Side-chain swaps in a nanobody against bacterial acyl carrier protein

Target, acyl carrier protein: MIRKEVLNNINDIFNDIFNDESIVITEASSAKDIDEWDSLNNIQIVVAVEKKFKIRFKASEISGWNNVGEMCDSIETLLQQK

Starting nanobody (both chains numbered sequentially): QVQLVESGGGSVQAGGSLRLSCAASGSTSRIDIMGWFRQAPGKEREGVAALFTEDGAAYYANSVKGRFTVSLDNAKNTVYLQMNSLKPEDTALYYCAALVPGEGEYRPGNWMDYWGQGTQVTVSA

Predicted structure:
Amino acid sequence: MIRKEVLNNINDIFNDIFNDESIVITEASSAKDIDEWDSLNNIQIVVAVEKKFKIRFKASEISGWNNVGEMCDSIETLLQQK
Amino acid sequence: QVQLVESGGGSVQAGGSLRLSCAASGSTSRIDIMGWFRQAPGKEREGVAALFTEDGAAYYANSVKGRFTVSLDNAKNTVYLQMNSLKPEDTALYYCAALVPGEGEYRPGNWMDYWGQGTQVTVSA
């Protein structure tokens, strides 16, 4: 799965969780840029990503991401290990 | 199989408190996350609070942070939601939910694997 497809799937997850089709996610997107992004829906996003890609993140990975691009890096790494 | 049964809903005036309980039964040892969701009439179901069962780490929606507390009694497989300083906008049907890793598939609007029937909370002005 290529990076653009990973990002598109993440954007769909954000649109679903926030019930807002107008949200556009980029690699630079972070909780600082999206007011609705709180600690609870962060966990909801992570769970949705894990289910979508059939992967499991470590807690240290989740806590270390500064933006969506770093989440994408973790996803791609885990997908290659499959 | 996991069954979830909510209790503790009711009517209260603004500023009041309620405590919801959710008892889990069945194959509860595999539950990774338990949480509370709510749905007001005509609105989408939204997350309220959740915790990881391993260490009790809790997470809250911004709209309830500082007013609601989620907690777990591991011995009884029961999660609680303490709701303080209630507002009319907290009026909703409150659902308990549980996540079991590796069981569910992603579906729009539904990130948890098991859901209760819901308990009504009504907050009057």

All structures and binding outcomes described here were computed, and none was checked by experiment.

1. Y106F, in CDR3, was predicted to be tolerated. The binder's Tyr106 had packed against target Ile13, Ala48, Lys51 and Lys52 and hydrogen-bonded to Asp16. Phenylalanine, lacking the hydroxyl, gave up that bond and settled against target Ile17, Gln44, Ala48 and Lys51, suggesting that the ring mattered more than its polar tip. The starting sequence remained the working design.

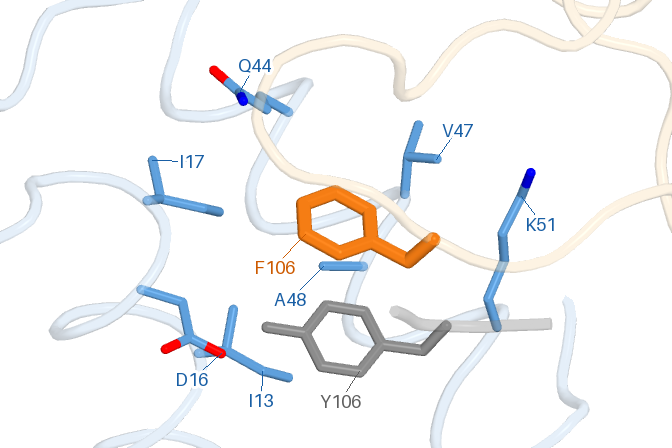
Y106F beside target Asp16, Ile17, Gln44, Ala48 and Lys51, with the old side chain gray, the new one orange and target residues blue. Each close-up shows one of several predicted models, with close polar atoms joined by dashes; the text counts only contacts that most of the models share.

2. Y59D/D113Y was predicted to bind far worse, and no reliable pose emerged. The swaps removed the packing of CDR2 Tyr59 on target Ser39, Leu40 and Ile43, along with the salt bridge from CDR3 Asp113 to target Lys51. A carboxylate would plausibly be ill suited to that partly hydrophobic patch, which adjoins target Asp38, but the two effects could not be separated. Both swaps were discarded.

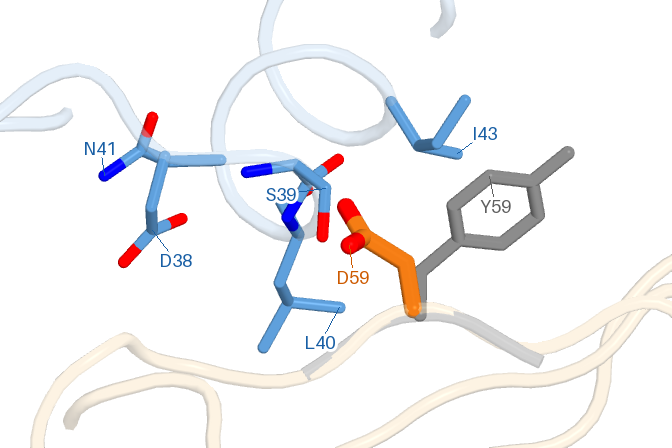
Y59D, superposed on the earlier design's pose, near target Asp38, Ser39, Leu40 and Ile43.

3. Y106W left predicted binding essentially unchanged. The indole lay against target Ile13, Asp16, Ala48 and Lys51, covering much of the tyrosine's site without its hydrogen bond. This surface appeared to accept aromatic rings of different sizes without rewarding extra bulk, and Tyr106 was kept.

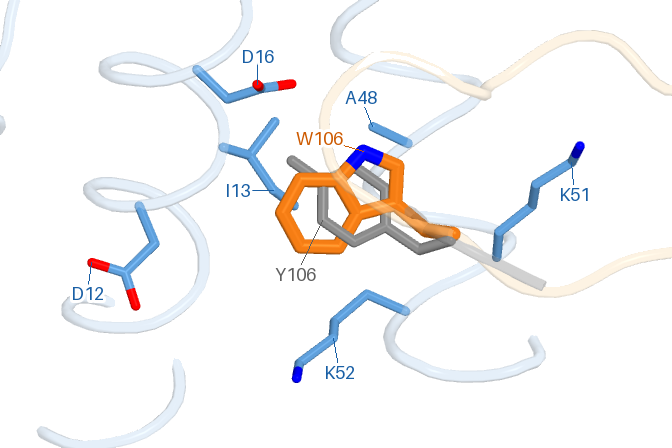
Y106W among target Ile13, Asp16, Ala48, Lys51 and Lys52.

4. R107H, in CDR3, was predicted to be neutral. Neither arginine nor histidine made a lasting contact with the target, so the shorter, less basic side chain probably had little to disturb. The swap was not retained.

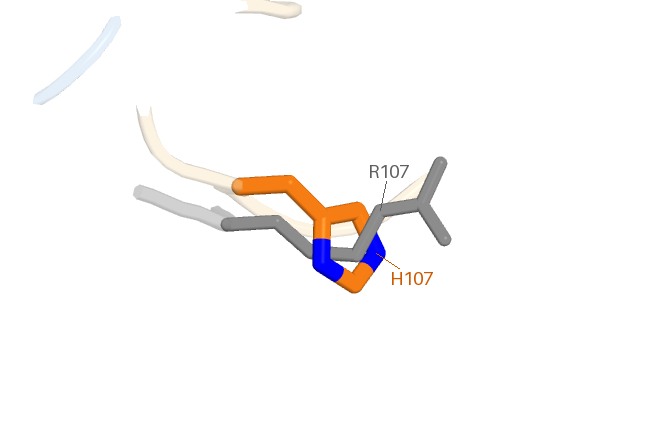
R107H, with no target residue close enough to be drawn.

5. E105Q had no appreciable effect on predicted binding. Glu105 of CDR3 had only grazed target Lys51, and glutamine brushed Lys51 and Lys54. Despite the nearby lysines, the glutamate had formed no salt bridge, which may explain why its charge was dispensable. The working design stayed the same.

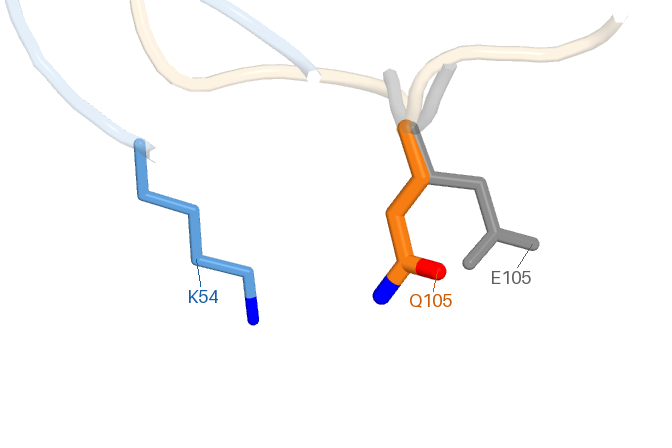
E105Q near target Lys54.

6. The CDR1 swap I33W was predicted to be tolerated. Ile33 had scarcely reached target Ile43 and Val47, whereas tryptophan packed against Ile43. The binder's Phe52 lost its own contact with Ile43, however, so one ring seemed merely to take over from another. Ile33 was kept.

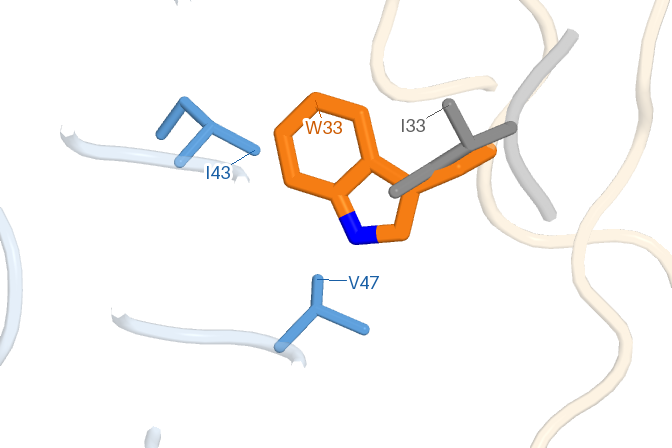
I33W next to target Ile43 and Val47.

7. With F52E, in CDR2, predicted binding was about the same. Phe52 had rested on target Ile43, while glutamate found no stable partner. That packing apparently contributed little in this design, perhaps because the binder's Tyr59 also covered Ile43. The glutamate was not carried forward.

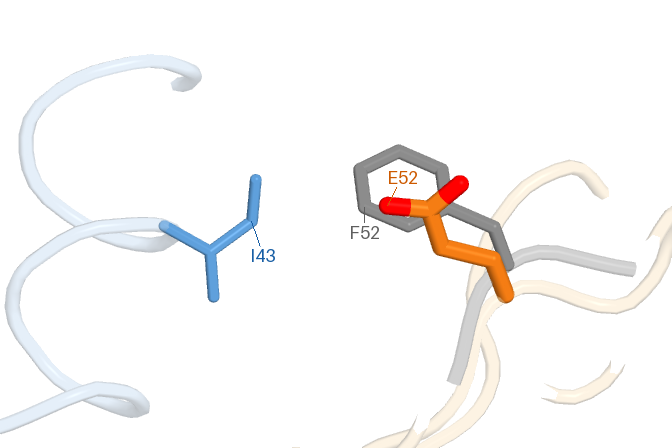
F52E near target Ile43.

8. P101W/Y106W, both in CDR3, was predicted to be neutral. Pro101 had packed on target Arg56, and tryptophan extended that contact to Glu50 and Ile55. The binder's Trp106 sat as in variant 3, and its Trp111 additionally reached target Ile43. Wider contact thus brought no predicted gain, for reasons the contacts did not reveal, and neither swap was kept.

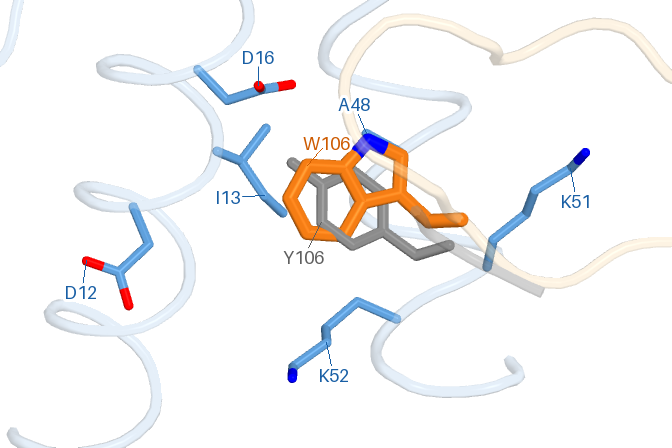
The Y106W swap of variant 8, with target Ile13, Asp16, Ala48 and Lys51.

9. A50S/L99P was predicted to bind about as well as the working design. In CDR2, Ala50 had grazed target Leu40, and serine grazed Leu40 and Ile43. In CDR3, proline preserved the packing of Leu99 on target Val47. The binder's Ile33 gained packing on target Ile43, but its Trp111 lost a backbone hydrogen bond to Lys51, and its Asp32 lay near the like-charged Glu50. These shifts may have offset one another; the variant was set aside.

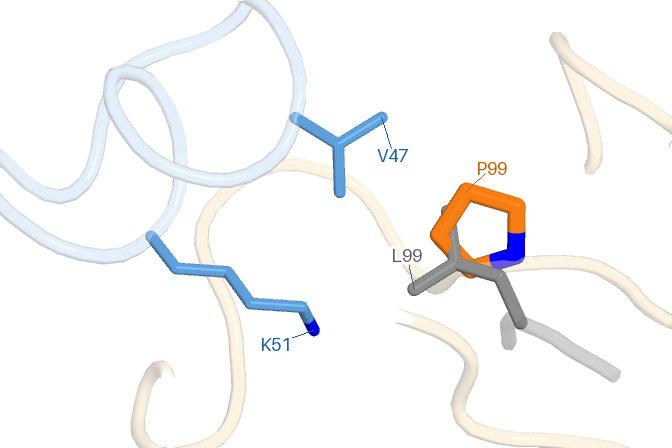
The L99P swap beside target Val47 and Lys51.

10. D113K, a charge reversal in CDR3, was predicted to be tolerated. The salt bridge to target Lys51 disappeared, and the new lysine held no steady contact. Target Lys51 also lost contacts with the binder's Tyr106 and Trp111 but gained a backbone hydrogen bond from Gly104. The salt bridge therefore seemed expendable, which hinted that Y59D was the more harmful part of variant 2, although tyrosine at 113 was never tested alone. Asp113 stayed.

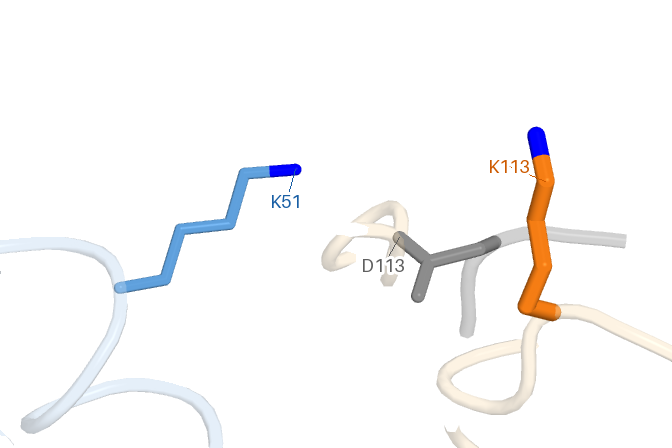
D113K near target Lys51.

11. F52M/W111F made little difference to predicted binding. Methionine in CDR2 did not maintain the contact of Phe52 with target Ile43. In CDR3, phenylalanine reproduced both the packing of Trp111 on target Gln44 and Val47 and its backbone hydrogen bond to Lys51. A smaller aromatic ring appeared sufficient on this helical surface, but the pair was not adopted.

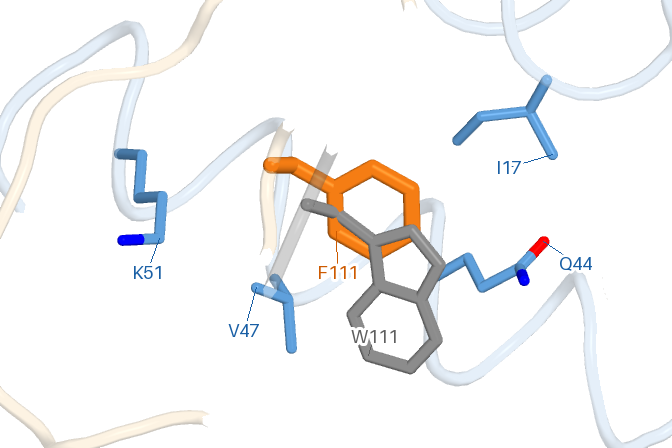
The W111F swap with target Ile17, Gln44, Val47 and Lys51.

12. D32Y/Y106F was predicted to bind better and became the working design. In CDR1, Asp32 had formed a salt bridge with target Arg56; tyrosine instead packed on Arg56 and hydrogen-bonded to Glu50. Phe106 lay against target Ile17, Gln44, Val47, Ala48 and Lys51, and the binder's Tyr60 and Pro108 gained backbone hydrogen bonds to Leu40 and Gln44, respectively. Because Y106F alone had been neutral, the gain probably came from Tyr32, alone or in concert with Phe106. An uncharged hydrogen-bond donor could suit the neighbouring target Glu50 and Arg56 better than a carboxylate, which attracts one but repels the other.

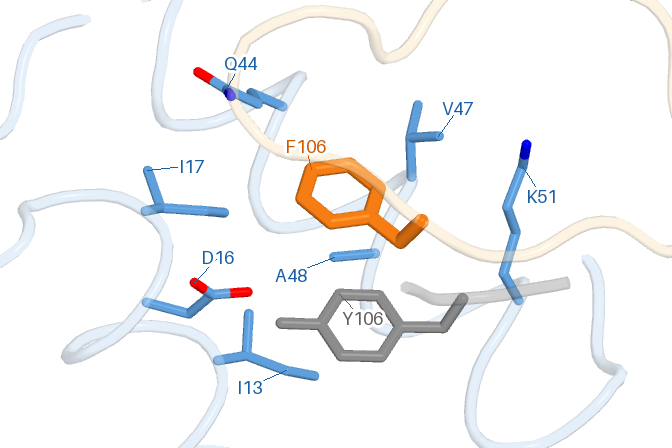
The Y106F swap of variant 12, with target Ile17, Gln44, Val47, Ala48 and Lys51.

13. Y59H, in CDR2, was predicted to be advantageous and was carried forward. Histidine kept the tyrosine's packing on target Ser39 and Ile43 and added a hydrogen bond to Ser39, while the backbone of the binder's Tyr60 released its bond to that serine. The binder's Glu103 also gained a backbone hydrogen bond to target Lys51. The compact imidazole probably placed a polar atom where the serine could use it while still presenting a ring to the isoleucine.

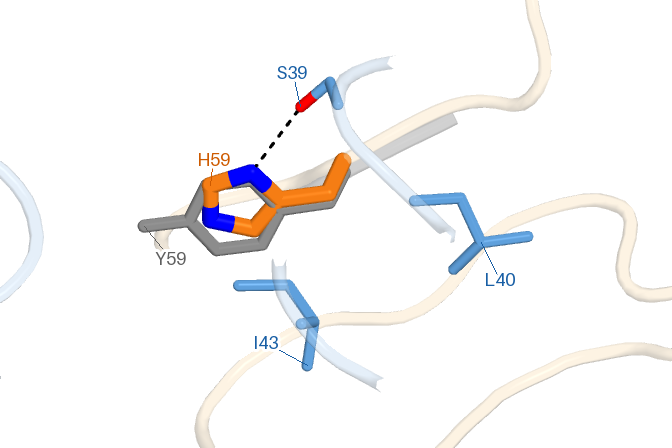
Y59H against target Ser39, Leu40 and Ile43.

14. F52M was predicted to bind better and joined the working design. Phe52 had by now packed on target Ile43 and Ile62, and methionine kept only Ile43. The neighbouring CDR2 residues Glu54 and Asp55, however, came to rest on target Ala59, with Glu54 hydrogen-bonding to its backbone, while the binder's Glu103 lost its bond to Lys51. A flexible side chain may have let CDR2 settle closer. The same swap had brought no gain alongside W111F in variant 11, so its benefit seemed to depend on the surrounding residues.

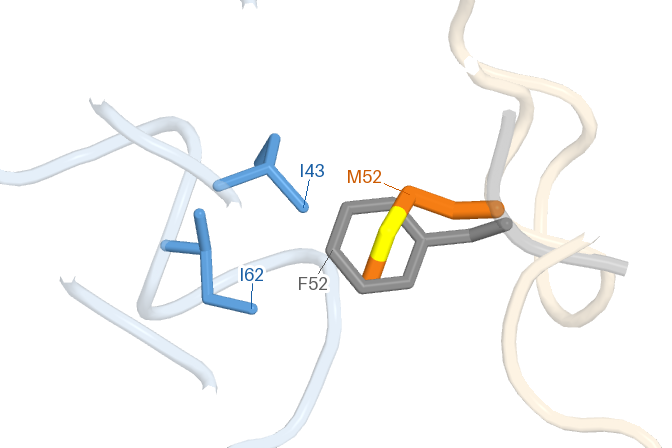
F52M with target Ile43 and Ile62.

15. The reversion H59Y was predicted to be severely damaging. Tyrosine still packed on target Ser39 and Ile43 but lacked the histidine's hydrogen bond, and the binder's Tyr60 backbone regained its bond to Ser39. The binder's Met52 shifted from target Ile43 to Ile62, and Glu54 and Asp55 no longer packed on target Ala59. The penalty exceeded the gain in variant 13, suggesting that the CDR2 arrangement around Met52 relied on His59, which was retained.

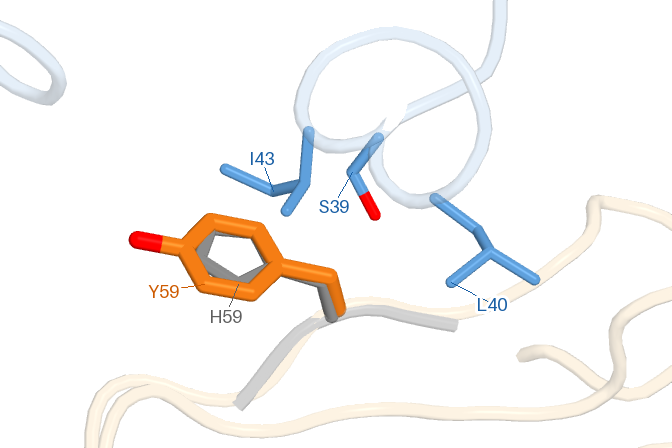
H59Y beside target Ser39, Leu40 and Ile43.

16. W111R, in CDR3, was predicted to bind much worse. Trp111 had covered target Ile43, Gln44 and Val47. Arginine instead formed a salt bridge and a hydrogen bond with target Asp16, packed on Ile17 and hydrogen-bonded to Gln44. The binder's Asp113 regained its salt bridge to target Lys51, while Glu54 lost its hold on Ala59. The new polar contacts apparently could not make up for taking the ring off the hydrophobic helix face, and the swap was rejected.

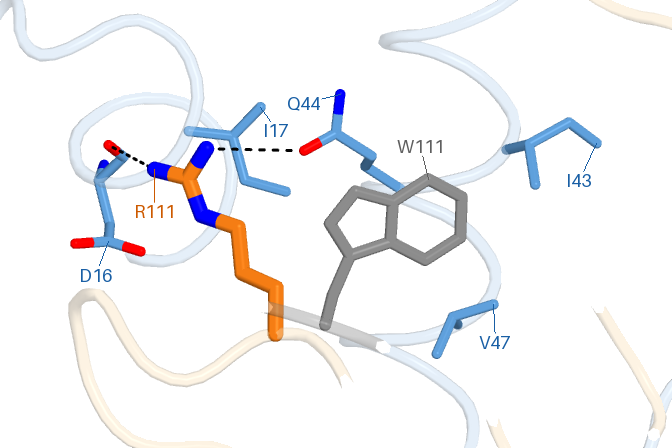
W111R among target Asp16, Ile17, Ile43, Gln44 and Val47.

17. Y32F/W111L was predicted to be strongly damaging. In CDR1, phenylalanine kept the packing on target Arg56 but lost the tyrosine's hydrogen bond and packing with Glu50. In CDR3, leucine touched target Gln44, Val47 and Ala48 and made a backbone hydrogen bond to Lys51, but no longer reached Ile43. The binder's Glu54 and Asp55 also withdrew from target Ala59. This variant alone could not apportion the loss between the swaps, and neither was kept.

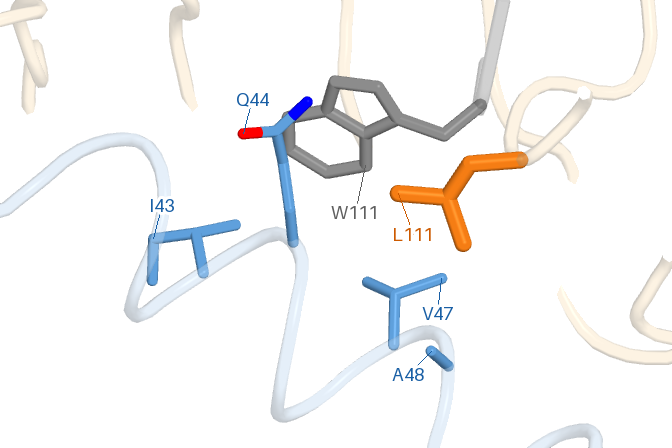
The W111L swap with target Ile43, Gln44, Val47 and Ala48.

18. A58D, in CDR2, was predicted to be neutral. Alanine and aspartate alike made only glancing contact with target Ser39, so the added charge probably stayed in solvent. The working design was unchanged.

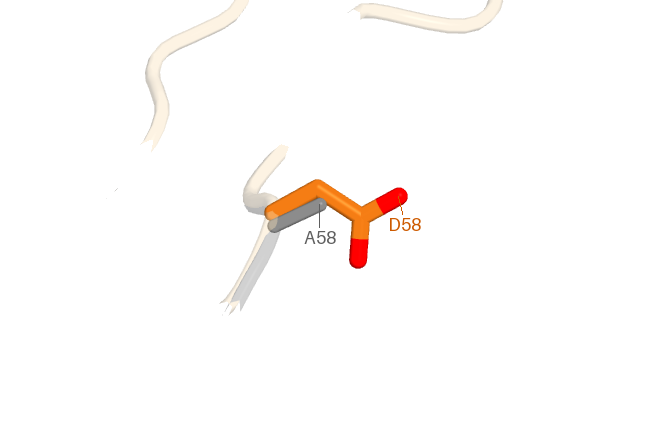
A58D, with no target residue near enough to be shown.

19. Y32F alone was predicted to bind worse and was discarded. The CDR1 ring still packed on target Glu50 and Arg56, but the hydrogen bond to Glu50 was gone, pointing to a real contribution from the tyrosine hydroxyl. The loss was smaller than in variant 17, implying that W111L had added to the damage there.

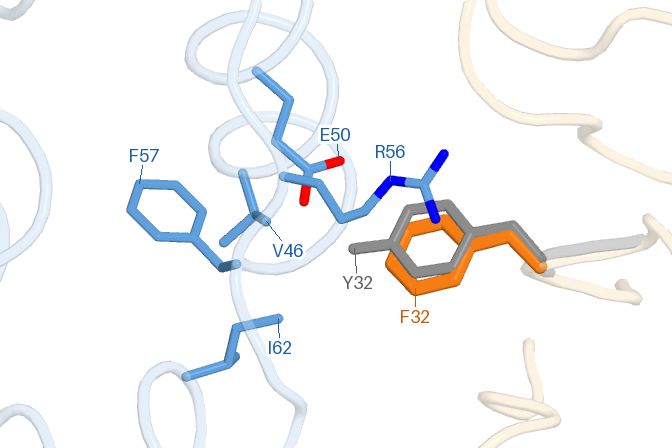
Y32F with target Val46, Glu50, Arg56, Phe57 and Ile62.

The best design was variant 14, which carried D32Y/F52M/Y59H/Y106F. It had a confidently modelled interface and was predicted to bind far better than the starting nanobody.

Final sequence: QVQLVESGGGSVQAGGSLRLSCAASGSTSRIYIMGWFRQAPGKEREGVAALMTEDGAAHYANSVKGRFTVSLDNAKNTVYLQMNSLKPEDTALYYCAALVPGEGEFRPGNWMDYWGQGTQVTVSA

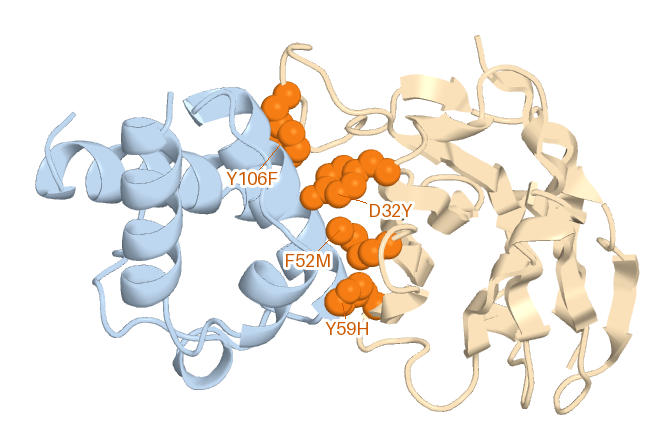
The whole final complex, with the target pale blue, the binder pale orange and the side chains that differ from the start as orange spheres.

The predictions favored a binder that covered the target's helical face from Ser39 to Lys51 with rings and placed hydrogen bonds at its edges. Binder position 32 did best as tyrosine, packing on target Arg56 and bonding to Glu50, and position 59 as histidine, bonding to target Ser39 while resting on Ile43. With those in place, flexible methionine was preferred at 52, accompanied by contact between the binder's Glu54 and Asp55 and target Ala59. Position 111 called for an aromatic side chain over target Ile43, Gln44 and Val47, while 106 accepted each aromatic tried against Ala48 and Lys51. The binder's Tyr60, Asn62, Leu99, Pro101, Glu103 and Pro108 supplied supporting contacts.

The predictions disfavored removing the hydroxyl at binder position 32, restoring tyrosine at 59 alongside Met52, and placing arginine at 111. Leucine at 111 and aspartate at 59 were probably unfavorable too, although each was seen only in a pair. Extra bulk at 33 or 101 and charge changes at 58, 105, 107 or 113 offered no predicted gain, and salt bridges appeared to matter less than well-placed rings and hydrogen bonds.